Scientist: The target is a type III effector from Gammaproteobacteria: METLLAKLKSHPQTVSFTEVITIIEQNYTYQPTAFTNGLGNDTLFNEAGTNEGSCRIFAFAKLNQLSEAETLACFGDYYRNDVLQHPDATDHQNIRHFMKYGWQGIQFDSPPLEERACA

The starting antibody Fv, with its heavy (H:) and light (L:) chains each numbered sequentially, is: VH: QVQLVQSGAEVKKPGASVKVSCKASGYTFTRYLIHWVRQAPGQGLEWMGRILPSLNQTKYAPRLQDRVTMTRDTSTSTVYMELSSLRSEDTAVYYCARLPAVSKKYPGYKDYWGQGTTVTVSS VL: DVVMTQSPLSLPVTLGQPASISCKSSQSIVNGLDPPILNWFQQRPGQSPRRLIYKISNRDSGVPDRFSGSGSGTDFTLKISRVEAEDVGVYYCMQNNQNPLTFGQGTRLEIK

Co-folded model of the target and the binder:
Amino acid sequence: METLLAKLKSHPQTVSFTEVITIIEQNYTYQPTAFTNGLGNDTLFNEAGTNEGSCRIFAFAKLNQLSEAETLACFGDYYRNDVLQHPDATDHQNIRHFMKYGWQGIQFDSPPLEERACA
Amino acid sequence: QVQLVQSGAEVKKPGASVKVSCKASGYTFTRYLIHWVRQAPGQGLEWMGRILPSLNQTKYAPRLQDRVTMTRDTSTSTVYMELSSLRSEDTAVYYCARLPAVSKKYPGYKDYWGQGTTVTVSS
Amino acid sequence: DVVMTQSPLSLPVTLGQPASISCKSSQSIVNGLDPPILNWFQQRPGQSPRRLIYKISNRDSGVPDRFSGSGSGTDFTLKISRVEAEDVGVYYCMQNNQNPLTFGQGTRLEIK
């Protein structure tokens, strides 16, 4: 985990989505959780059990106090390629909403991640 | 004791509109999506759209989006599906349903369906 | 739209024998970040549909363990290890990864 956090600060462009998900699974237990992303009439509702990659990443980033830029880097090529190279596309709505509204737009119904008991 | 109770059967002429109601009970109405699914006689299931009552947000099947409107009344825990410009091929049983994509940890993680509303469109 | 194709469309089975229903999507239903949300429904004669399996392989509460789901990519399967008389009905797969949500055509299971 410390290596990933250091990579996010120094070489965020080298972080992959799969690497982040693996580290999350190793350090946290996950439960499906509904969350919203965005503000006002533009709010995305994510039903519990859907968009679970985004749920994990936003929860992990919040627990570790990551910046918005560090959080986006956790999405790897889904952010750097699919979203940034295609600004008019409609895929990856959770990434695109977070770019627009940041942390102000993220609200979980309950905590989706809990630290594993072992140190 | 989750229940979805739908309005009664309707007979309509082509070009008319129909509005089917679905009254929810036994759970927190605003917290769950309500889907509408129809089934023409002898045919399979077709998803029409869904509504999130808390935010009054809808998504419709592209084939139907010009003719379907879904609304809700939070004071009566009721959703409505209105289909306009009816055609004979709109003859079907219309279901409202809760279709959660959830784990066993959530109350009401199970699917629940209304009893169905038969809409017949004939000249 | 993602087309879900089931086979067979009609499945006569002898009581106590296994049954297997195939569901194939016209394209990958992975939304890039998560595994497919592929569900299976049963509709008994004269009844509303009922979900059996969610997210490919998870049985809903109260669903007998003779029902199982599997699959990956574009190919998914519902199996009934020993068919019972109460299993008569039509079975549908459904994907919930991409709008619009789409069902397979249905597989009618009948007892020989």

Colleague: Every structure and change in binding here is predicted, not measured.

Scientist: The first trial is L:I37L in CDR-L1. What does it mean for binding?

Colleague: The starting design has no reliable pose, so the isoleucine's contacts are unknown. Predicted binding is enhanced, and this becomes the current lead. The leucine only grazes target G49 and T50, so its shape may help the loop settle.

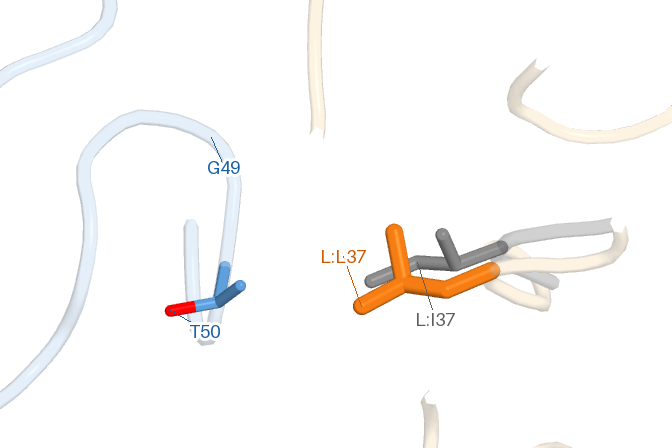
L:I37L, with the old side chain gray, the new one orange, and target G49 and T50 blue. Throughout, dashed lines are the polar contacts of just the one model drawn; some don't hold up in repeat predictions, and the text doesn't count them.

Scientist: How would you categorise H:P100T in CDR-H3?

Colleague: The proline brushes target E47. The substitution is about neutral for predicted affinity and is not kept. Threonine touches E47 just as lightly, and new packing of H:V102 against target A48 brings no evident benefit.

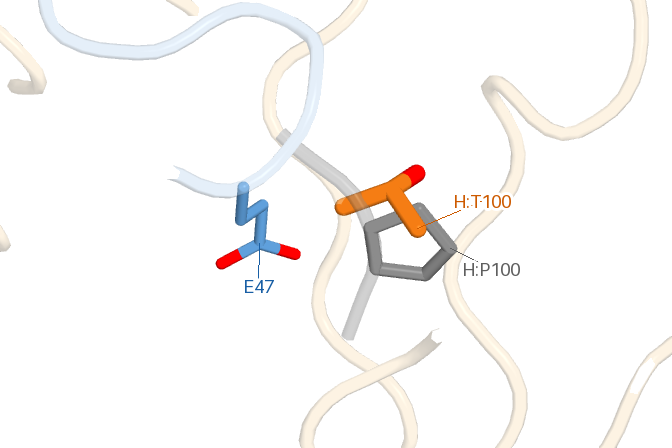
H:P100T beside target E47.

Scientist: Describe the change in affinity with L:K55Q in CDR-L2.

Colleague: The lysine forms a salt bridge with target E52 and a hydrogen bond to the backbone of target G49. Predicted affinity falls sharply. No reliable pose remains, probably because neutral glutamine cannot replace the charge pair.

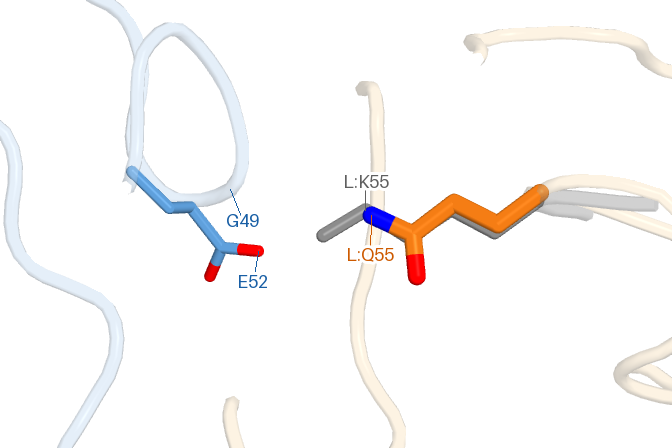
L:K55Q with target G49 and E52.

Scientist: Is binding impaired by H:R31K in CDR-H1?

Colleague: The arginine makes a salt bridge with target D109. Binding is predicted to improve, making this the current lead. Lysine gives up that bridge and skims target F45, while H:K104 gains packing against target P32. A small shift in the fit may outweigh the lost bridge.

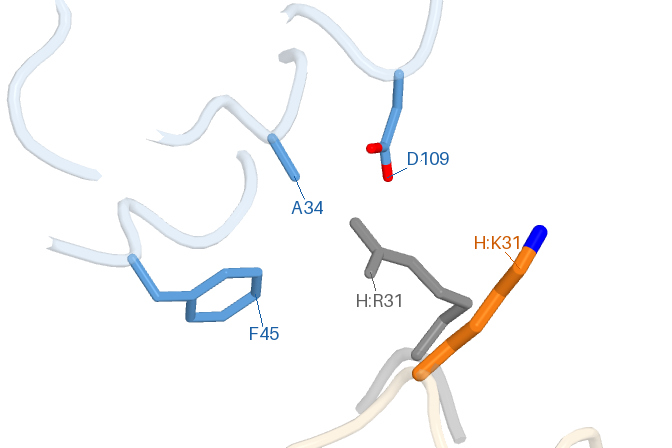
H:R31K with target A34, F45 and D109.

Scientist: Summarise the consequence of L:N31Y in CDR-L1.

Colleague: The asparagine lightly touches target Y78 and H92. Modelled binding is greatly reduced. Tyrosine finds no lasting contact, L:L33 loses its packing on Y78 and H92, and L:D34 loses target N51. The bulky ring seems to displace the loop.

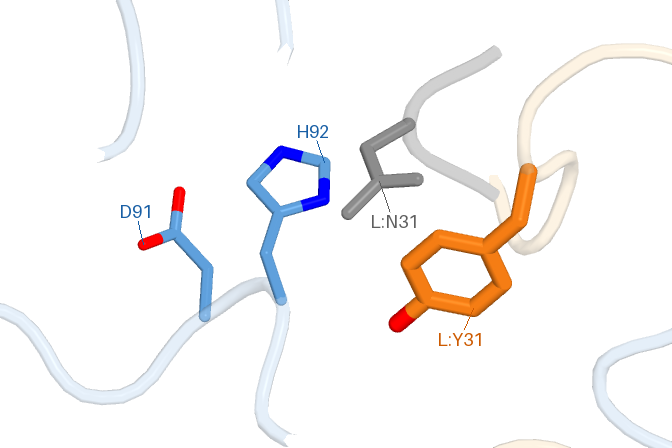
L:N31Y with target D91 and H92.

Scientist: Which category does L:K55N fall into?

Colleague: In the current lead, the lysine still pairs with target E52. The substitution is computed to be strongly affinity-reducing. The complex has no dependable pose, and as with glutamine, the missing charge is a likely cause.

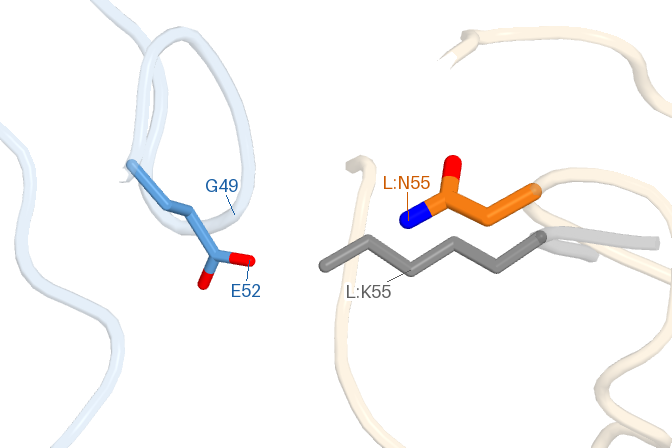
L:K55N with target G49 and E52.

Scientist: What happens to affinity with L:L33Q in CDR-L1?

Colleague: The leucine nestles among target F17, F75, Y78 and H92. Predicted affinity drops steeply, and the binder can no longer be placed with confidence. A polar amide is probably a poor match for this aromatic pocket.

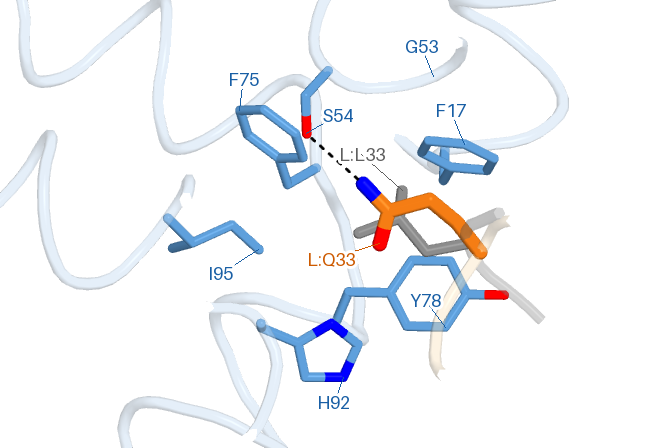
L:L33Q among target residues including F17, F75, Y78 and H92.

Scientist: Does binding suffer when H:L33Y in CDR-H1 is combined with H:P100S and H:Y109G in CDR-H3?

Colleague: H:L33 rests on target F45, while H:P100 and H:Y109 graze target E47 and A48 respectively. Yes, predicted binding is impaired, and none is kept. The new tyrosine packs against F45 and E47, with a backbone hydrogen bond to E47. Serine brushes E47, and glycine makes no steady contact. H:V102 gains A48, but it and H:A101 leave target G49, and H:K104 leaves target P32. Those losses may outweigh the gains, though no single substitution can be blamed.

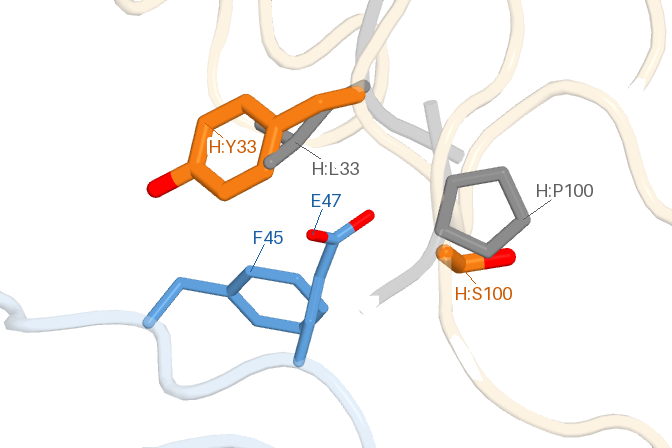
H:L33Y and H:P100S with target F45 and E47.

Scientist: Sum up the effect of H:P100T and H:Y109G together with L:I56V in CDR-L2.

Colleague: The proline and tyrosine have those same light contacts, and the isoleucine has no stable one. Predicted binding is enhanced, and all three enter the current lead. Threonine now packs against target E47 and hydrogen-bonds to it, while glycine and valine hold no steady contact. The packing on target G49 and that of H:K104 are lost again, but H:V102 gains target A48 and H:Y106 settles on target Q31 and P32. A hydroxyl suits a carboxylate, yet H:P100T alone was neutral in an earlier lead, so any benefit probably depends on the other substitutions.

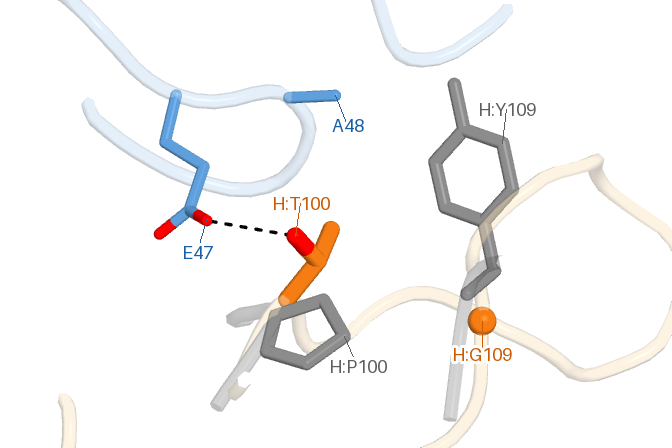
H:P100T and H:Y109G with target E47 and A48.

Scientist: Categorise the combination of H:Q57H in CDR-H2, H:L99E in CDR-H3 and L:L33V.

Colleague: H:Q57 hydrogen-bonds to the backbone of target T43, H:L99 skims target E47, and L:L33 lies against target F17, Y78 and H92. The set is predicted to be strongly affinity-reducing, with no trustworthy pose. Histidine may miss the hydrogen bond, glutamate may repel E47, and valine may underfill the pocket, but these effects cannot be separated.

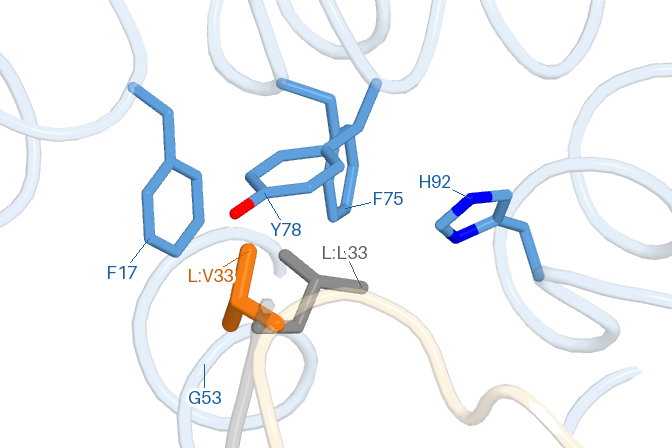
L:L33V with target F17, G53, F75, Y78 and H92.

Scientist: How does affinity respond to H:Y106P in CDR-H3?

Colleague: The tyrosine lies against target Q31 and P32. Predicted affinity falls a long way. Proline makes no lasting contact, H:T100 loses its hold on target E47, and H:V102 leaves target A48. H:A101 gains a backbone hydrogen bond to E47 and returns with H:V102 to target G49. Losing the aromatic ring and constraining the backbone probably rearranges the loop.

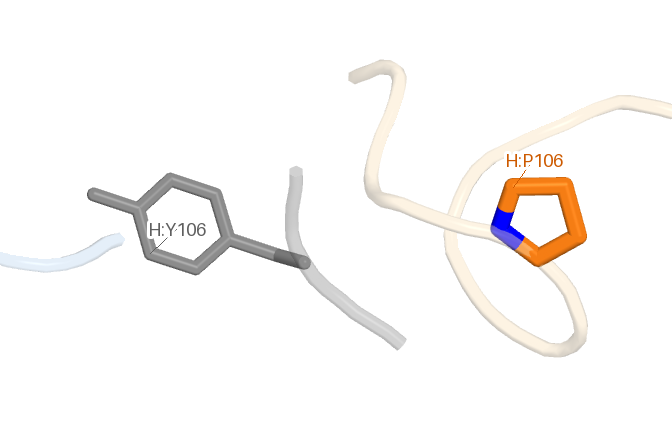
H:Y106P, with the old binder laid onto the new pose and no target residue close enough to draw.

Scientist: Is binding impaired by H:L52E in CDR-H2, together with L:L37Y and L:K55H?

Colleague: H:L52 sits on target F45, L:L37 sits on target T50, and L:K55 bonds to target G49 and E52. Yes, the prediction is severe impairment, without a reliable pose. A charge against F45, extra bulk at T50 or a mostly neutral histidine facing E52 could each contribute.

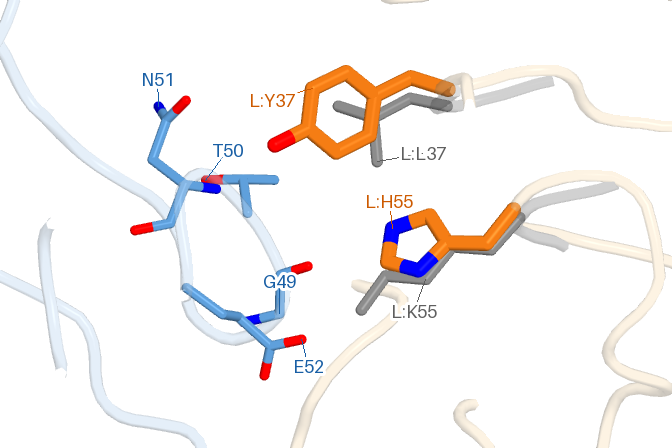
L:K55H and L:L37Y laid onto the earlier design's pose, with target G49, T50, N51 and E52.

Scientist: What is the consequence of L:K55R?

Colleague: The lysine links target E52 and the backbone of target G49. Predicted binding is greatly reduced, and no convincing pose emerges. Arginine is also positive, so charge alone is not enough. The site probably needs lysine's reach and compact ammonium group too.

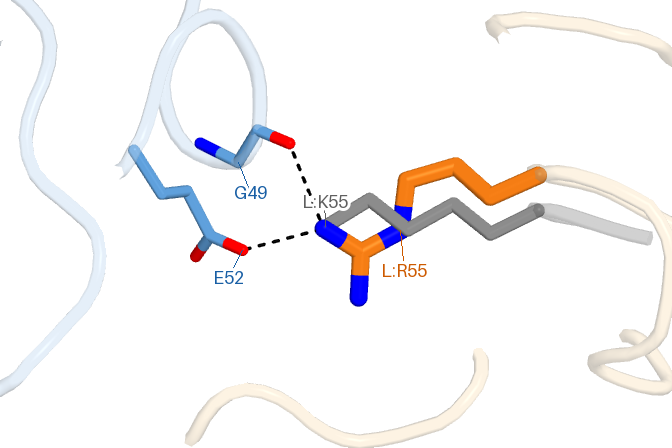
L:K55R with target G49 and E52.

Scientist: How would you classify L:L33M?

Colleague: The leucine contacts target F17, Y78 and H92. The substitution is predicted to be affinity-enhancing and joins the current lead. Methionine keeps F17 and Y78 and trades H92 for target F75. Its flexible, nonpolar chain may fit between the rings better, without the cost of burying a polar group as glutamine would.

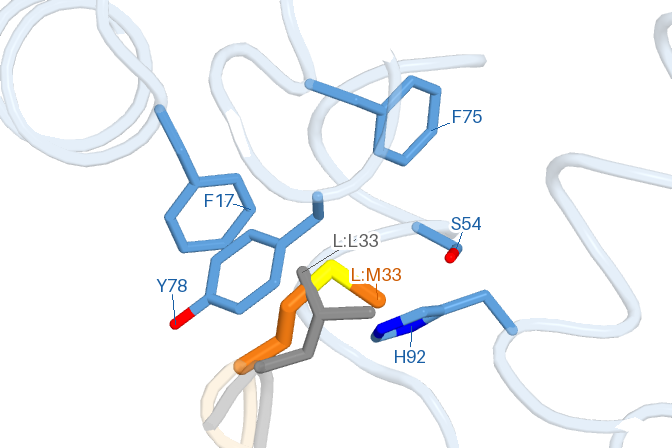
L:L33M with target F17, S54, F75, Y78 and H92.

Scientist: Describe what H:Y106L does to affinity.

Colleague: The tyrosine still covers target Q31 and P32. Predicted affinity falls sharply. Leucine holds no steady contact, although it lacks proline's backbone constraint. That suggests the tyrosine itself matters, perhaps because aromatic faces stack well on prolines such as P32.

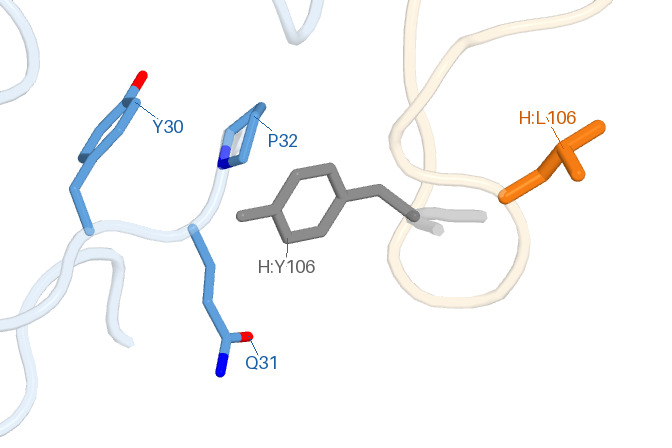
H:Y106L with target Y30, Q31 and P32.

Scientist: Does H:L33V impair binding?

Colleague: This leucine packs against target F45 and E47. Yes, modelled binding is weaker. Valine touches the same residues, so the contacts do not explain the loss, though its shorter side chain may fit less snugly.

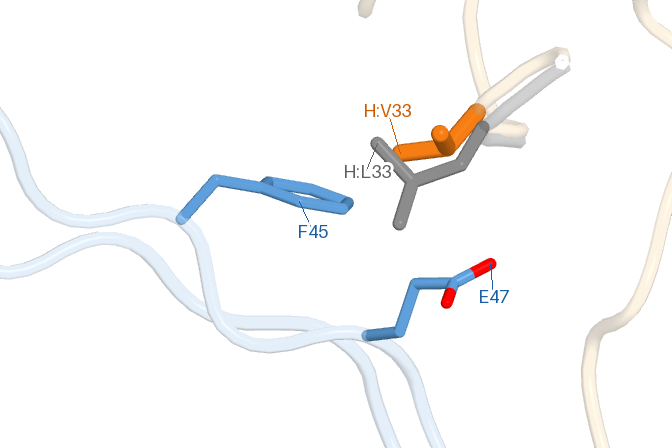
H:L33V with target F45 and E47.

Scientist: Summarise the effect of H:L33Y on its own.

Colleague: It replaces the same leucine on target F45 and E47. Predicted binding is much reduced. Tyrosine keeps both partners, but H:T100 loses its hydrogen bond and packing with E47. The larger ring may disturb that neighbouring interaction.

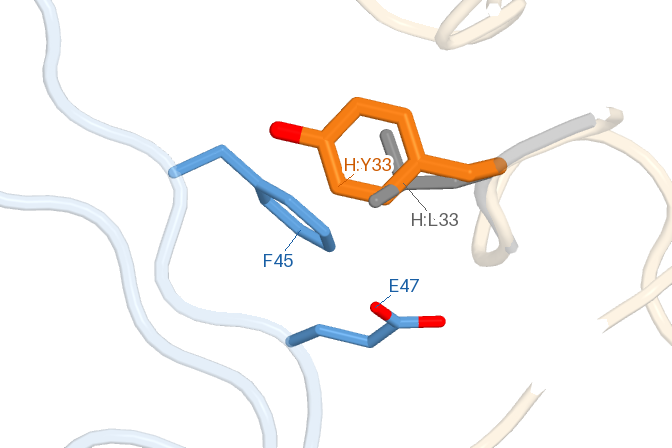
H:L33Y with target F45 and E47.

Scientist: Which design is best overall?

Colleague: It carries H:R31K, H:P100T, H:Y109G, L:L33M, L:I37L and L:I56V. It ranks far above the start, with a confidently predicted interface: VH: QVQLVQSGAEVKKPGASVKVSCKASGYTFTKYLIHWVRQAPGQGLEWMGRILPSLNQTKYAPRLQDRVTMTRDTSTSTVYMELSSLRSEDTAVYYCARLTAVSKKYPGGKDYWGQGTTVTVSS VL: DVVMTQSPLSLPVTLGQPASISCKSSQSIVNGMDPPLLNWFQQRPGQSPRRLIYKVSNRDSGVPDRFSGSGSGTDFTLKISRVEAEDVGVYYCMQNNQNPLTFGQGTRLEIK

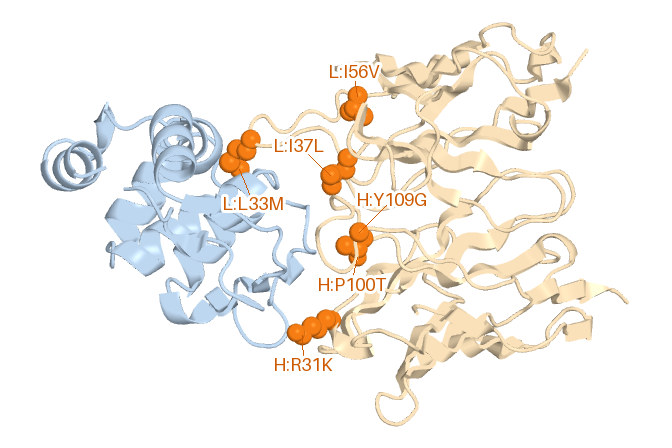
The whole final complex, with the target pale blue, the binder pale orange and side chains that differ from the start as orange spheres.

Scientist: What does this target want from a binder?

Colleague: On the light chain, the predictions favor lysine at L:55 for target E52 and the G49 backbone, flexible nonpolar methionine at L:33 among target F17, F75 and Y78, and leucine at L:37 against target T50. A small L:N31 appears to keep CDR-L1 seated, where the L:G32 backbone hydrogen-bonds to target Y78 and L:D34 to the backbone of target E52 and G53.

On the heavy chain, they favor leucines at H:33 and H:52 against target F45, and tyrosine at H:106 over target Q31 and P32. The best design also has hydrogen bonds from H:T100 to target E47 and from H:Q57 to the target T43 backbone, with H:L55 packing against T43 and H:V102 against target P32 and A48.

The predictions argue against replacing L:K55, even with arginine, and against a polar residue at L:33, a bulky ring at L:31, a smaller or larger side chain at H:33, or losing the aromatic ring at H:106.